# Minibinder mutations against a Granulicella cupin

An arginine near the C-terminus stands out at this site, its long side chain offering both a positive charge and a surface to pack against. It belongs to the target, a quercetin dioxygenase-like cupin family protein from Granulicella, and the binder is a helical 63-residue miniprotein. All structures and outcomes here are computed, with a predicted interface score standing in for an assay.

Target sequence: MSSSTAHHTSWAELPVEQLDSLLTRQFVTGSQVMLARLELKKGSTGPRHVHPNEQISYLAVGAMRFSIGEEGSAEERIVRAGDVLVIPGNLPHTAEAIEDTVIFDIFAPPRTEWLGRNNG

Starting binder: SISMEDEERLRELLFQIGEAMKKGEYIKAQELLKQFDEVAEGVEVPEELEKEYDAFFNYLNRF

Backbone model:
Amino acid sequence: MSSSTAHHTSWAELPVEQLDSLLTRQFVTGSQVMLARLELKKGSTGPRHVHPNEQISYLAVGAMRFSIGEEGSAEERIVRAGDVLVIPGNLPHTAEAIEDTVIFDIFAPPRTEWLGRNNG
Amino acid sequence: SISMEDEERLRELLFQIGEAMKKGEYIKAQELLKQFDEVAEGVEVPEELEKEYDAFFNYLNRF
Repeated sequence: MSSSTAHHTSWAELPVEQLDSLLTRQFVTGSQVMLARLELKKGSTGPRHVHPNEQISYLAVGAMRFSIGEEGSAEERIVRAGDVLVIPGNLPHTAEAIEDTVIFDIFAPPRTEWLGRNNG
Repeated sequence: SISMEDEERLRELLFQIGEAMKKGEYIKAQELLKQFDEVAEGVEVPEELEKEYDAFFNYLNRF
């Protein structure tokens, strides 16, 4: 996104990626930040991972159990609707939906791996 | 095209990724994906290896 023009869209118009039977992902990106919307059915989880992007998660509906830090020494916390979680870049983490959940994630810089393997 | 050496290295990396995944060593699996990318740069990767890589890549980068 390199335009100096504002872009207006909606979640209804954005592509929905069905990542598995329990998880969908949508996102929109600018040049500096990315906003993602994930819908998770209860039990949905993913592998612990790390990325350089700083992440701010706003949980809109439901609840998730986050595991933050390296395997074996991670802190767990329950994040519920209305809560906001900031995860610094390069801090490993994973999460599991303990209820049906809608969560919004902000990444700075954008997650370029979601835009294609070679970005080009 | 791909050299025999590069193809063998890519196959070894995919095996190592799979083993890391079985052990729950997902950060290690992520690092191995990056090594795959380095070897595969500018190389015509066989379709079967590409499919296996894509499956690992999509799972490990879903969040």

The arginine, R117, initially meets the binder's third helix. The second helix lies along the target's P47–V50 loop, and the binder's tail, R62 and F63, reaches toward the target's D20 and a leucine-lined pocket. Each step mutates the incumbent, the best design so far.

## Step 1: Y26P + D54K

Y26P + D54K is predicted to bind more tightly and becomes the incumbent. In helix 2, proline keeps tyrosine's packing on the target's P47, and neighboring I27 gains the target's P92. In helix 3, lysine gives up a salt bridge to R117 and finds no steady partner. That bridge appears dispensable, though neither mutation can be credited alone.

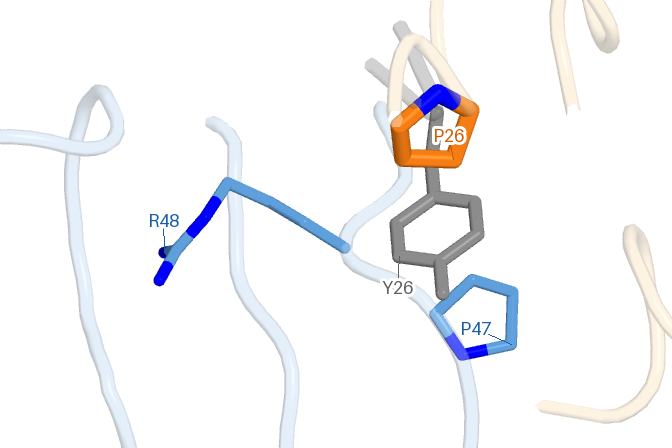
Y26P beside target P47 and R48, with the old side chain gray, the new one orange and target residues blue. In every panel, a dashed line is a polar contact in that particular model; the description keeps to bonds found in a majority of the models.

## Step 2: Y53W + F57N + N58L

Computed binding goes up with Y53W + F57N + N58L, and all three are carried forward. Along helix 3, tryptophan extends tyrosine's packing from the target's R117 to G116. Asparagine trades packing on the target's E113 and W114 for a hydrogen bond to the E113 backbone, while L58 only grazes the target. The broader ring and the new bond are both plausible contributors.

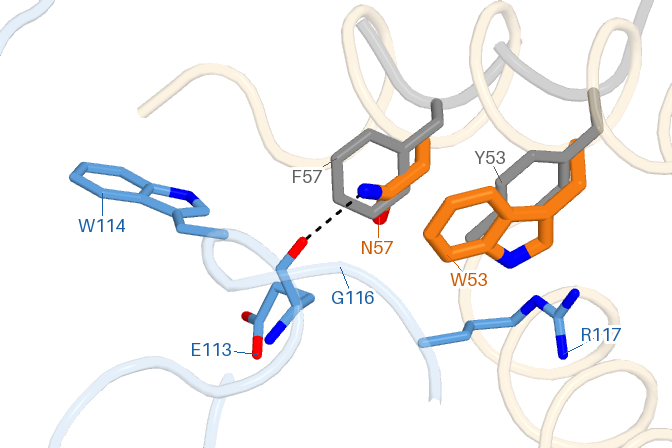
Y53W and F57N with target E113, W114, G116 and R117.

## Step 3: P26R + F63L

P26R + F63L is inferior by the score. The terminal phenylalanine packs on the target's L23, L38, L40, T45 and A95, whereas leucine reaches only L23 and G46. Arginine at 26 keeps the target's P47 but loses R48. A short, branched side chain may suit the pocket poorly, or the added charge near R48 may be responsible.

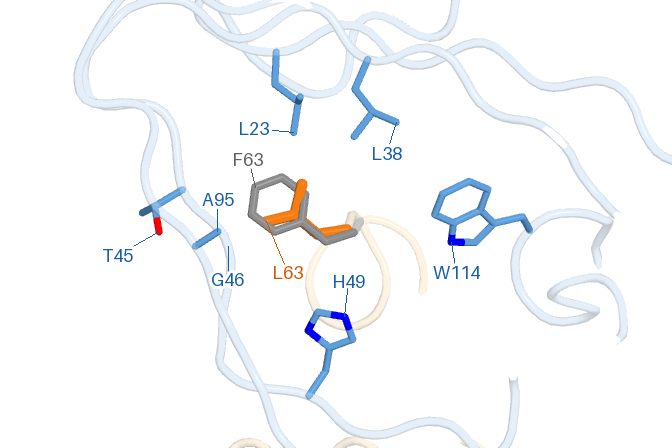
F63L among target L23, L38, T45, G46 and A95.

## Step 4: N57Q + F63S

Predicted affinity is lower for N57Q + F63S. Glutamine preserves the bond to the target's E113 backbone. Serine retains the tail's backbone hydrogen bonds to the target's H49 and R111 but packs on nothing, so a small polar group in a greasy pocket is the likelier problem.

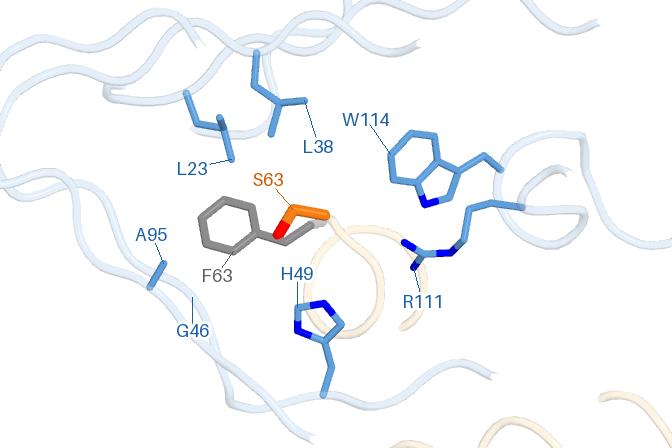
F63S with target L23, L38, H49 and R111.

## Step 5: Q30E + F63T

The calculation strongly disfavors Q30E + F63T. In helix 2, Q30 packs on the target's H49 and V50 and hydrogen-bonds to the V50 backbone. Glutamate loses all of this and puts a like charge near the target's E113. Threonine packs only on the target's L38 and drops the backbone bond to H49, so damage at both positions probably adds up.

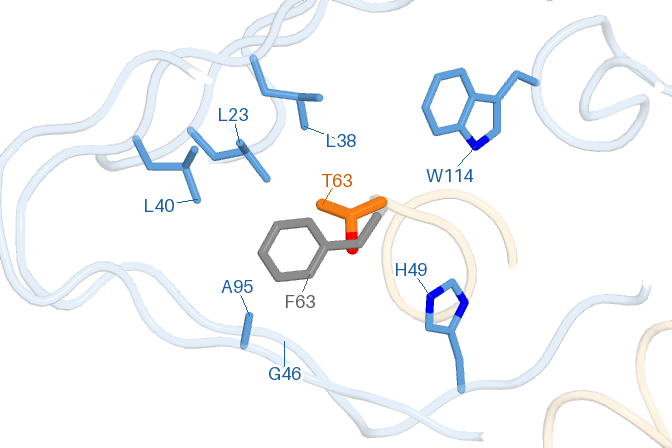
F63T near target L23, L38, L40 and H49.

## Step 6: P26F + I27R + V43R

With P26F + I27R + V43R, the binder is predicted to bind more weakly. Phenylalanine keeps only the target's P47. Arginine at 27 exchanges packing on the target's R48, H49 and P92 for V50 contact and a salt bridge to E70, while R43, in a binder loop, gains a backbone bond to R117. The new polar contacts may not repay the loss of isoleucine's fit.

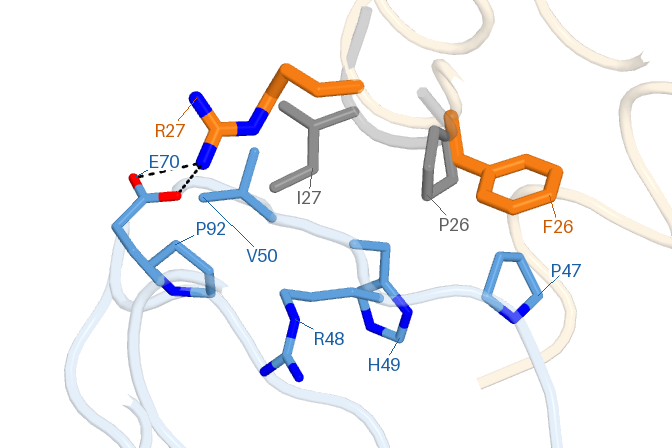
I27R and P26F with target P47, R48, H49, V50, E70 and P92.

## Step 7: V45S + E50D

Computed binding goes down with V45S + E50D. Serine turns a glancing loop contact with the target's R117 into a hydrogen bond, and the shorter acid in helix 3 keeps its salt bridge there. Binder R62 leaves the target's P47, but the contacts offer no clear explanation.

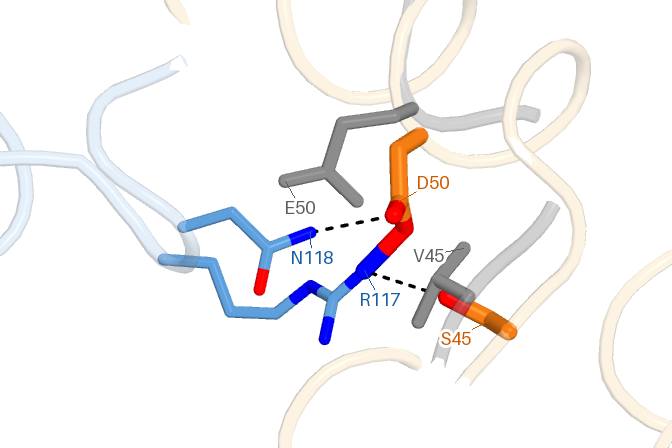
E50D and V45S beside target R117 and N118.

## Step 8: W53F + R62P

W53F + R62P is disfavored by the calculation. The smaller ring at 53 scarcely reaches the target's R117. Proline keeps a backbone bond to the target's R25 but loses arginine's D20 salt bridge, its bond to T45 and its packing on L23, G46 and P47. Binder F63 also loses contacts, suggesting that R62 helps seat the whole tail.

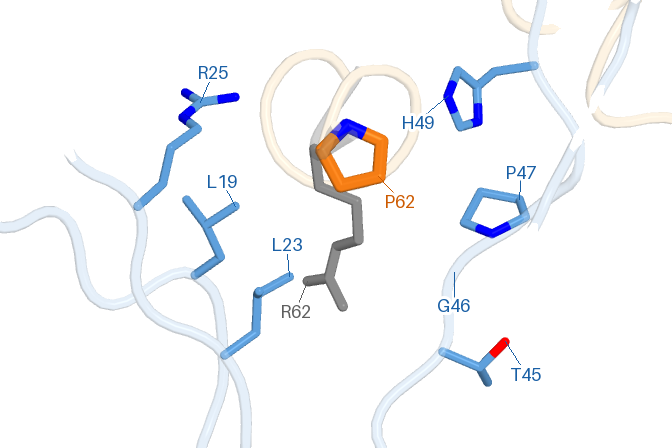
R62P with target L23, R25, T45, G46 and P47.

## Step 9: L58F + F63H

For L58F + F63H, predicted affinity drops. F58 now packs on the target's L19. Histidine preserves the terminal backbone bonds but packs only on the target's T45. Its polar ring may be a poor match for the surrounding leucines, although F58 could share the blame.

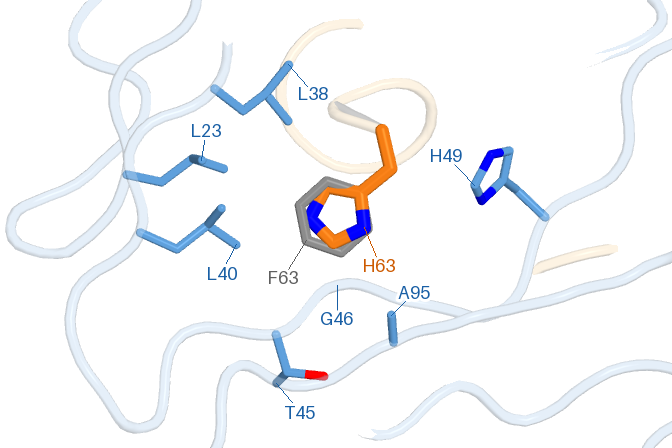
F63H among target L23, L38, L40, T45 and H49.

## Step 10: N57R + R62N

N57R + R62N is predicted to bind far more weakly. R57 keeps the bond to the target's E113 backbone and adds packing on N119, but binder E50 loses its bridge to R117. Asparagine at 62, short and neutral, retains only the target's L23. Both acid–base pairings disappear together, which plausibly explains the size of the fall.

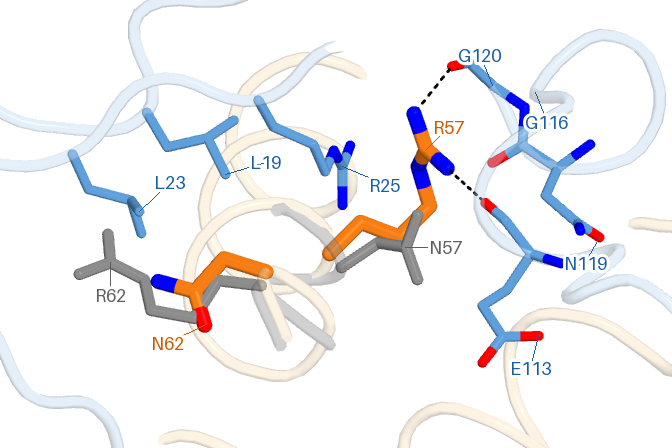
R62N and N57R with target L19, L23, R25, E113 and N119.

## Step 11: A29G + F63M

A29G + F63M is superior by the score and replaces the incumbent. Position 29, in helix 2, has no steady target contact before or after. Methionine keeps the backbone bonds to the target's H49 and R111 but packs only on T45, while binder R62 gains the target's L19. The contacts do not explain the gain. A flexible nonpolar chain may let the tail settle better, or glycine may act indirectly.

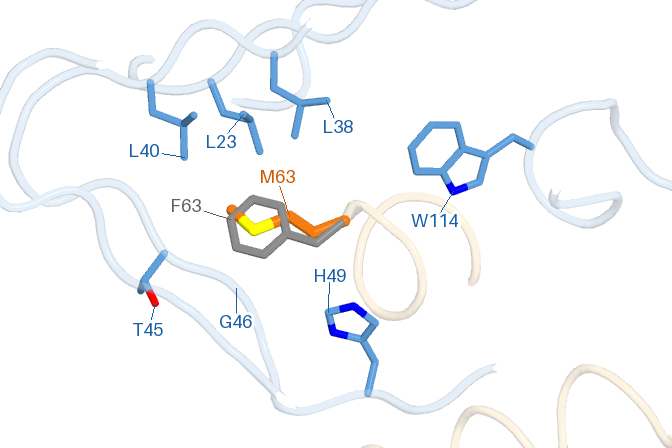
F63M with target L23, L38, L40, T45 and H49.

## Step 12: Q30F + R62Q

Computed binding falls steeply with Q30F + R62Q. Phenylalanine still touches the target's V50 but cannot hydrogen-bond to its backbone. Glutamine at 62 loses the target's D20, L19 and P47. Binder M63 gains packing on the pocket leucines, which apparently cannot make up for the missing polar anchors.

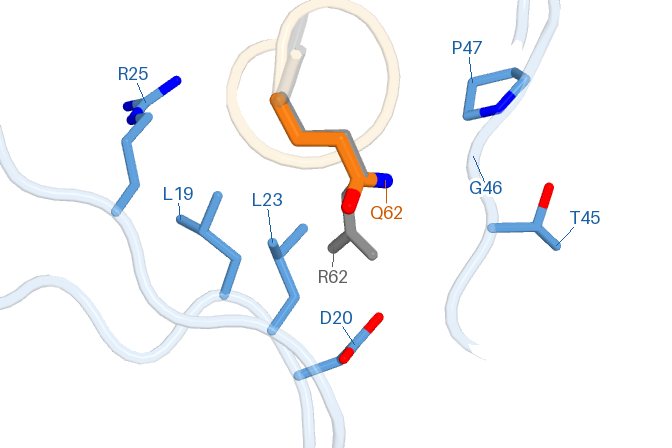
R62Q near target L19, D20, L23, R25 and P47.

## Step 13: I27A + D37R + L60I

I27A + D37R + L60I is far inferior by the score. Alanine gives up isoleucine's packing on the target's R48, H49, V50 and P92, leaving a faint R48 contact. In helix 2, R37 still packs on the target's R117 but brings a like charge, and position 60 in helix 3 stays peripheral. Lost packing and repulsion are both reasonable suspects.

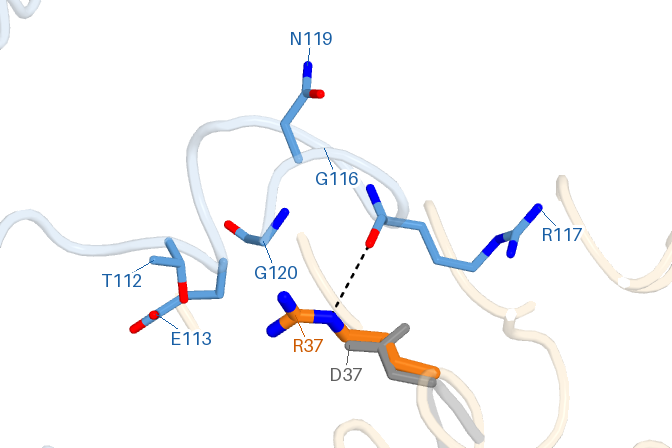
D37R with target E113, G116 and R117.

## Step 14: P26F + W53F

Predicted affinity is essentially unchanged by P26F + W53F, so the incumbent stays. F26 holds the target's P47 without R48, and F53 only brushes R117. This tolerance suggests that the accompanying mutations caused the losses in steps 6 and 8, although the incumbent has since changed.

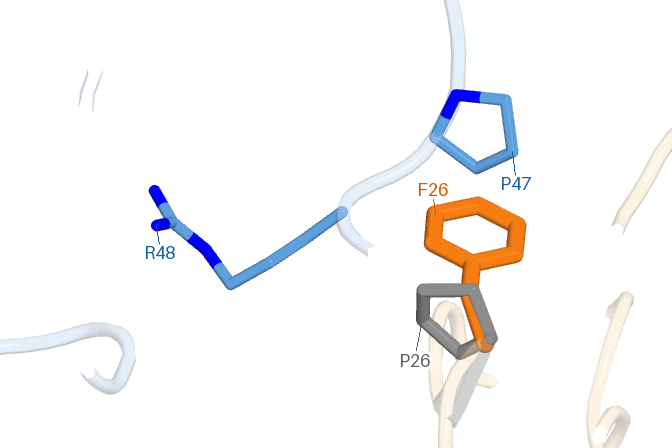
P26F against target P47 and R48.

## Step 15: F36L + L60M

The calculation disfavors F36L + L60M. In helix 2, leucine loses the ring's packing on the target's R117, while methionine at 60 remains marginal. Binder I27 and N57 also lose the target's P92 and E113 backbone, respectively. New backbone bonds to R117 appear, so the helices may have shifted unfavorably.

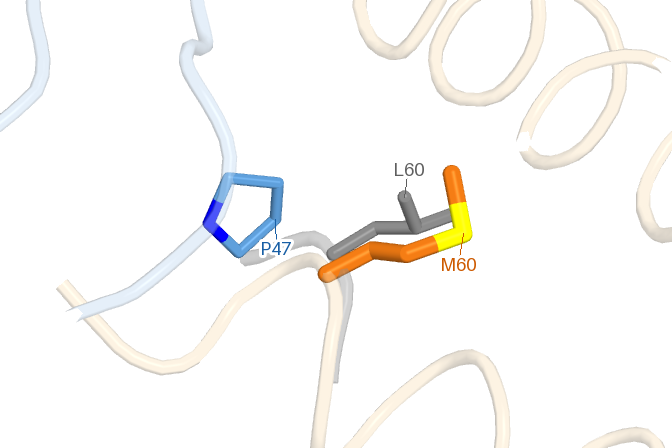
L60M beside target P47.

## Step 16: L60G + R62L + M63G

Predicted affinity is much lower for L60G + R62L + M63G. No reliable binding pose emerges, so the new contacts cannot be read. The mutations remove the charge that pairs with the target's D20 and the side chain that meets T45, and the glycines probably loosen the tail.

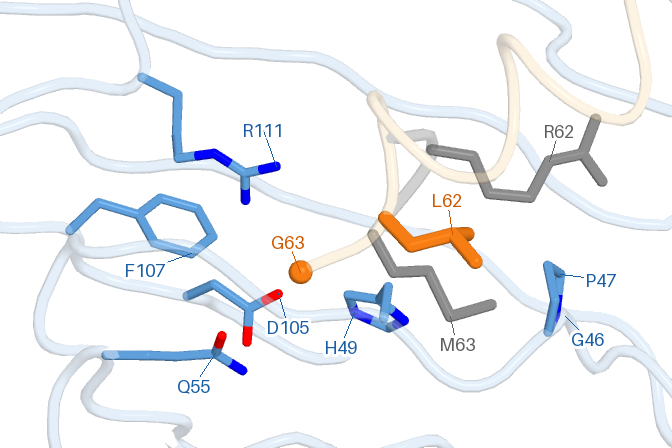
R62L and M63G in an uncertain pose near target P47, H49 and R111.

## Step 17: D37E + Y59H

D37E + Y59H leaves computed binding about level and is not kept. Glutamate packs on the target's R117 as aspartate does, and histidine in helix 3 takes over tyrosine's contact with the target's P47. Preserving an acid and a ring seems sufficient.

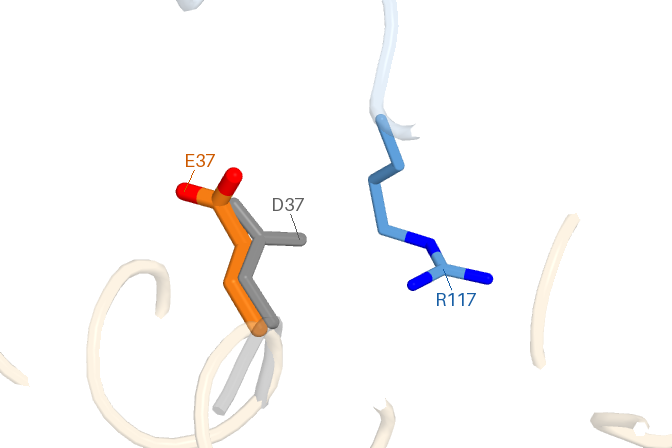
D37E next to target R117.

## Step 18: N57V + L60E

N57V + L60E is strongly disfavored by the calculation. Valine packs on the target's E113 but cannot make asparagine's hydrogen bond. Glutamate at 60 hardly touches the target's P47 and H49, and binder I27 loses the target's P92. The missing bond, valine's weak helix preference or the new charge could each contribute.

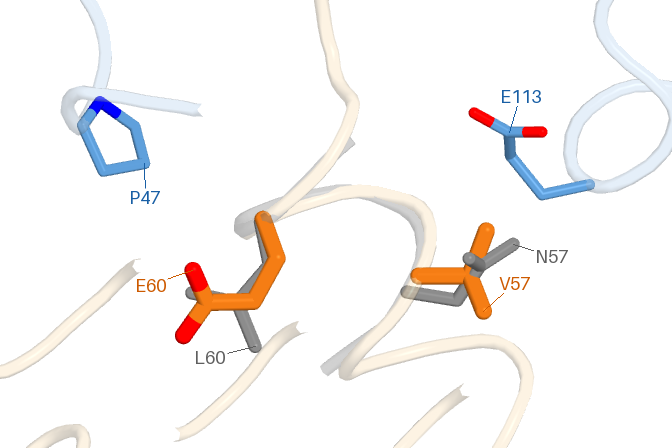
L60E and N57V with target P47 and E113.

## The final design

The overall best comes from step 11 and carries Y26P + A29G + Y53W + D54K + F57N + N58L + F63M. It is predicted to bind far more tightly than the start, with a confidently modelled interface.

Final binder: SISMEDEERLRELLFQIGEAMKKGEPIKGQELLKQFDEVAEGVEVPEELEKEWKAFNLYLNRM

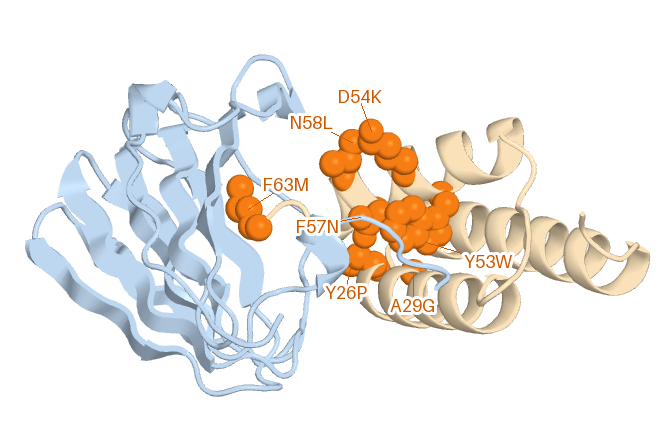
The whole final complex, with the target pale blue, the binder pale orange and side chains that differ from the start as orange spheres.

## What this target wants

Because mutations come in groups, these preferences are inferences. At the binder's tail, the predictions favor arginine at 62, bridging to the target's D20, and methionine or phenylalanine at 63, whose backbone bonds to the target's H49 and R111. Every design replacing R62 fares worse, as do those with small, branched or polar residues at 63.

Against the target's P47–V50 loop, the predictions favor a branched hydrophobe at 27 and glutamine at 30, with proline or phenylalanine at 26 and a ring at 59. Around the target's R117, they favor aromatics at 36 and 53, an acid at 37 and glutamate at 50, with asparagine at 57 bonding to the target's E113 backbone.

Designs with an acid at 30 or 60, or an arginine at 37 or 57, have much lower predicted affinity. Extra polar contacts to R117 bring no reliable computed gain.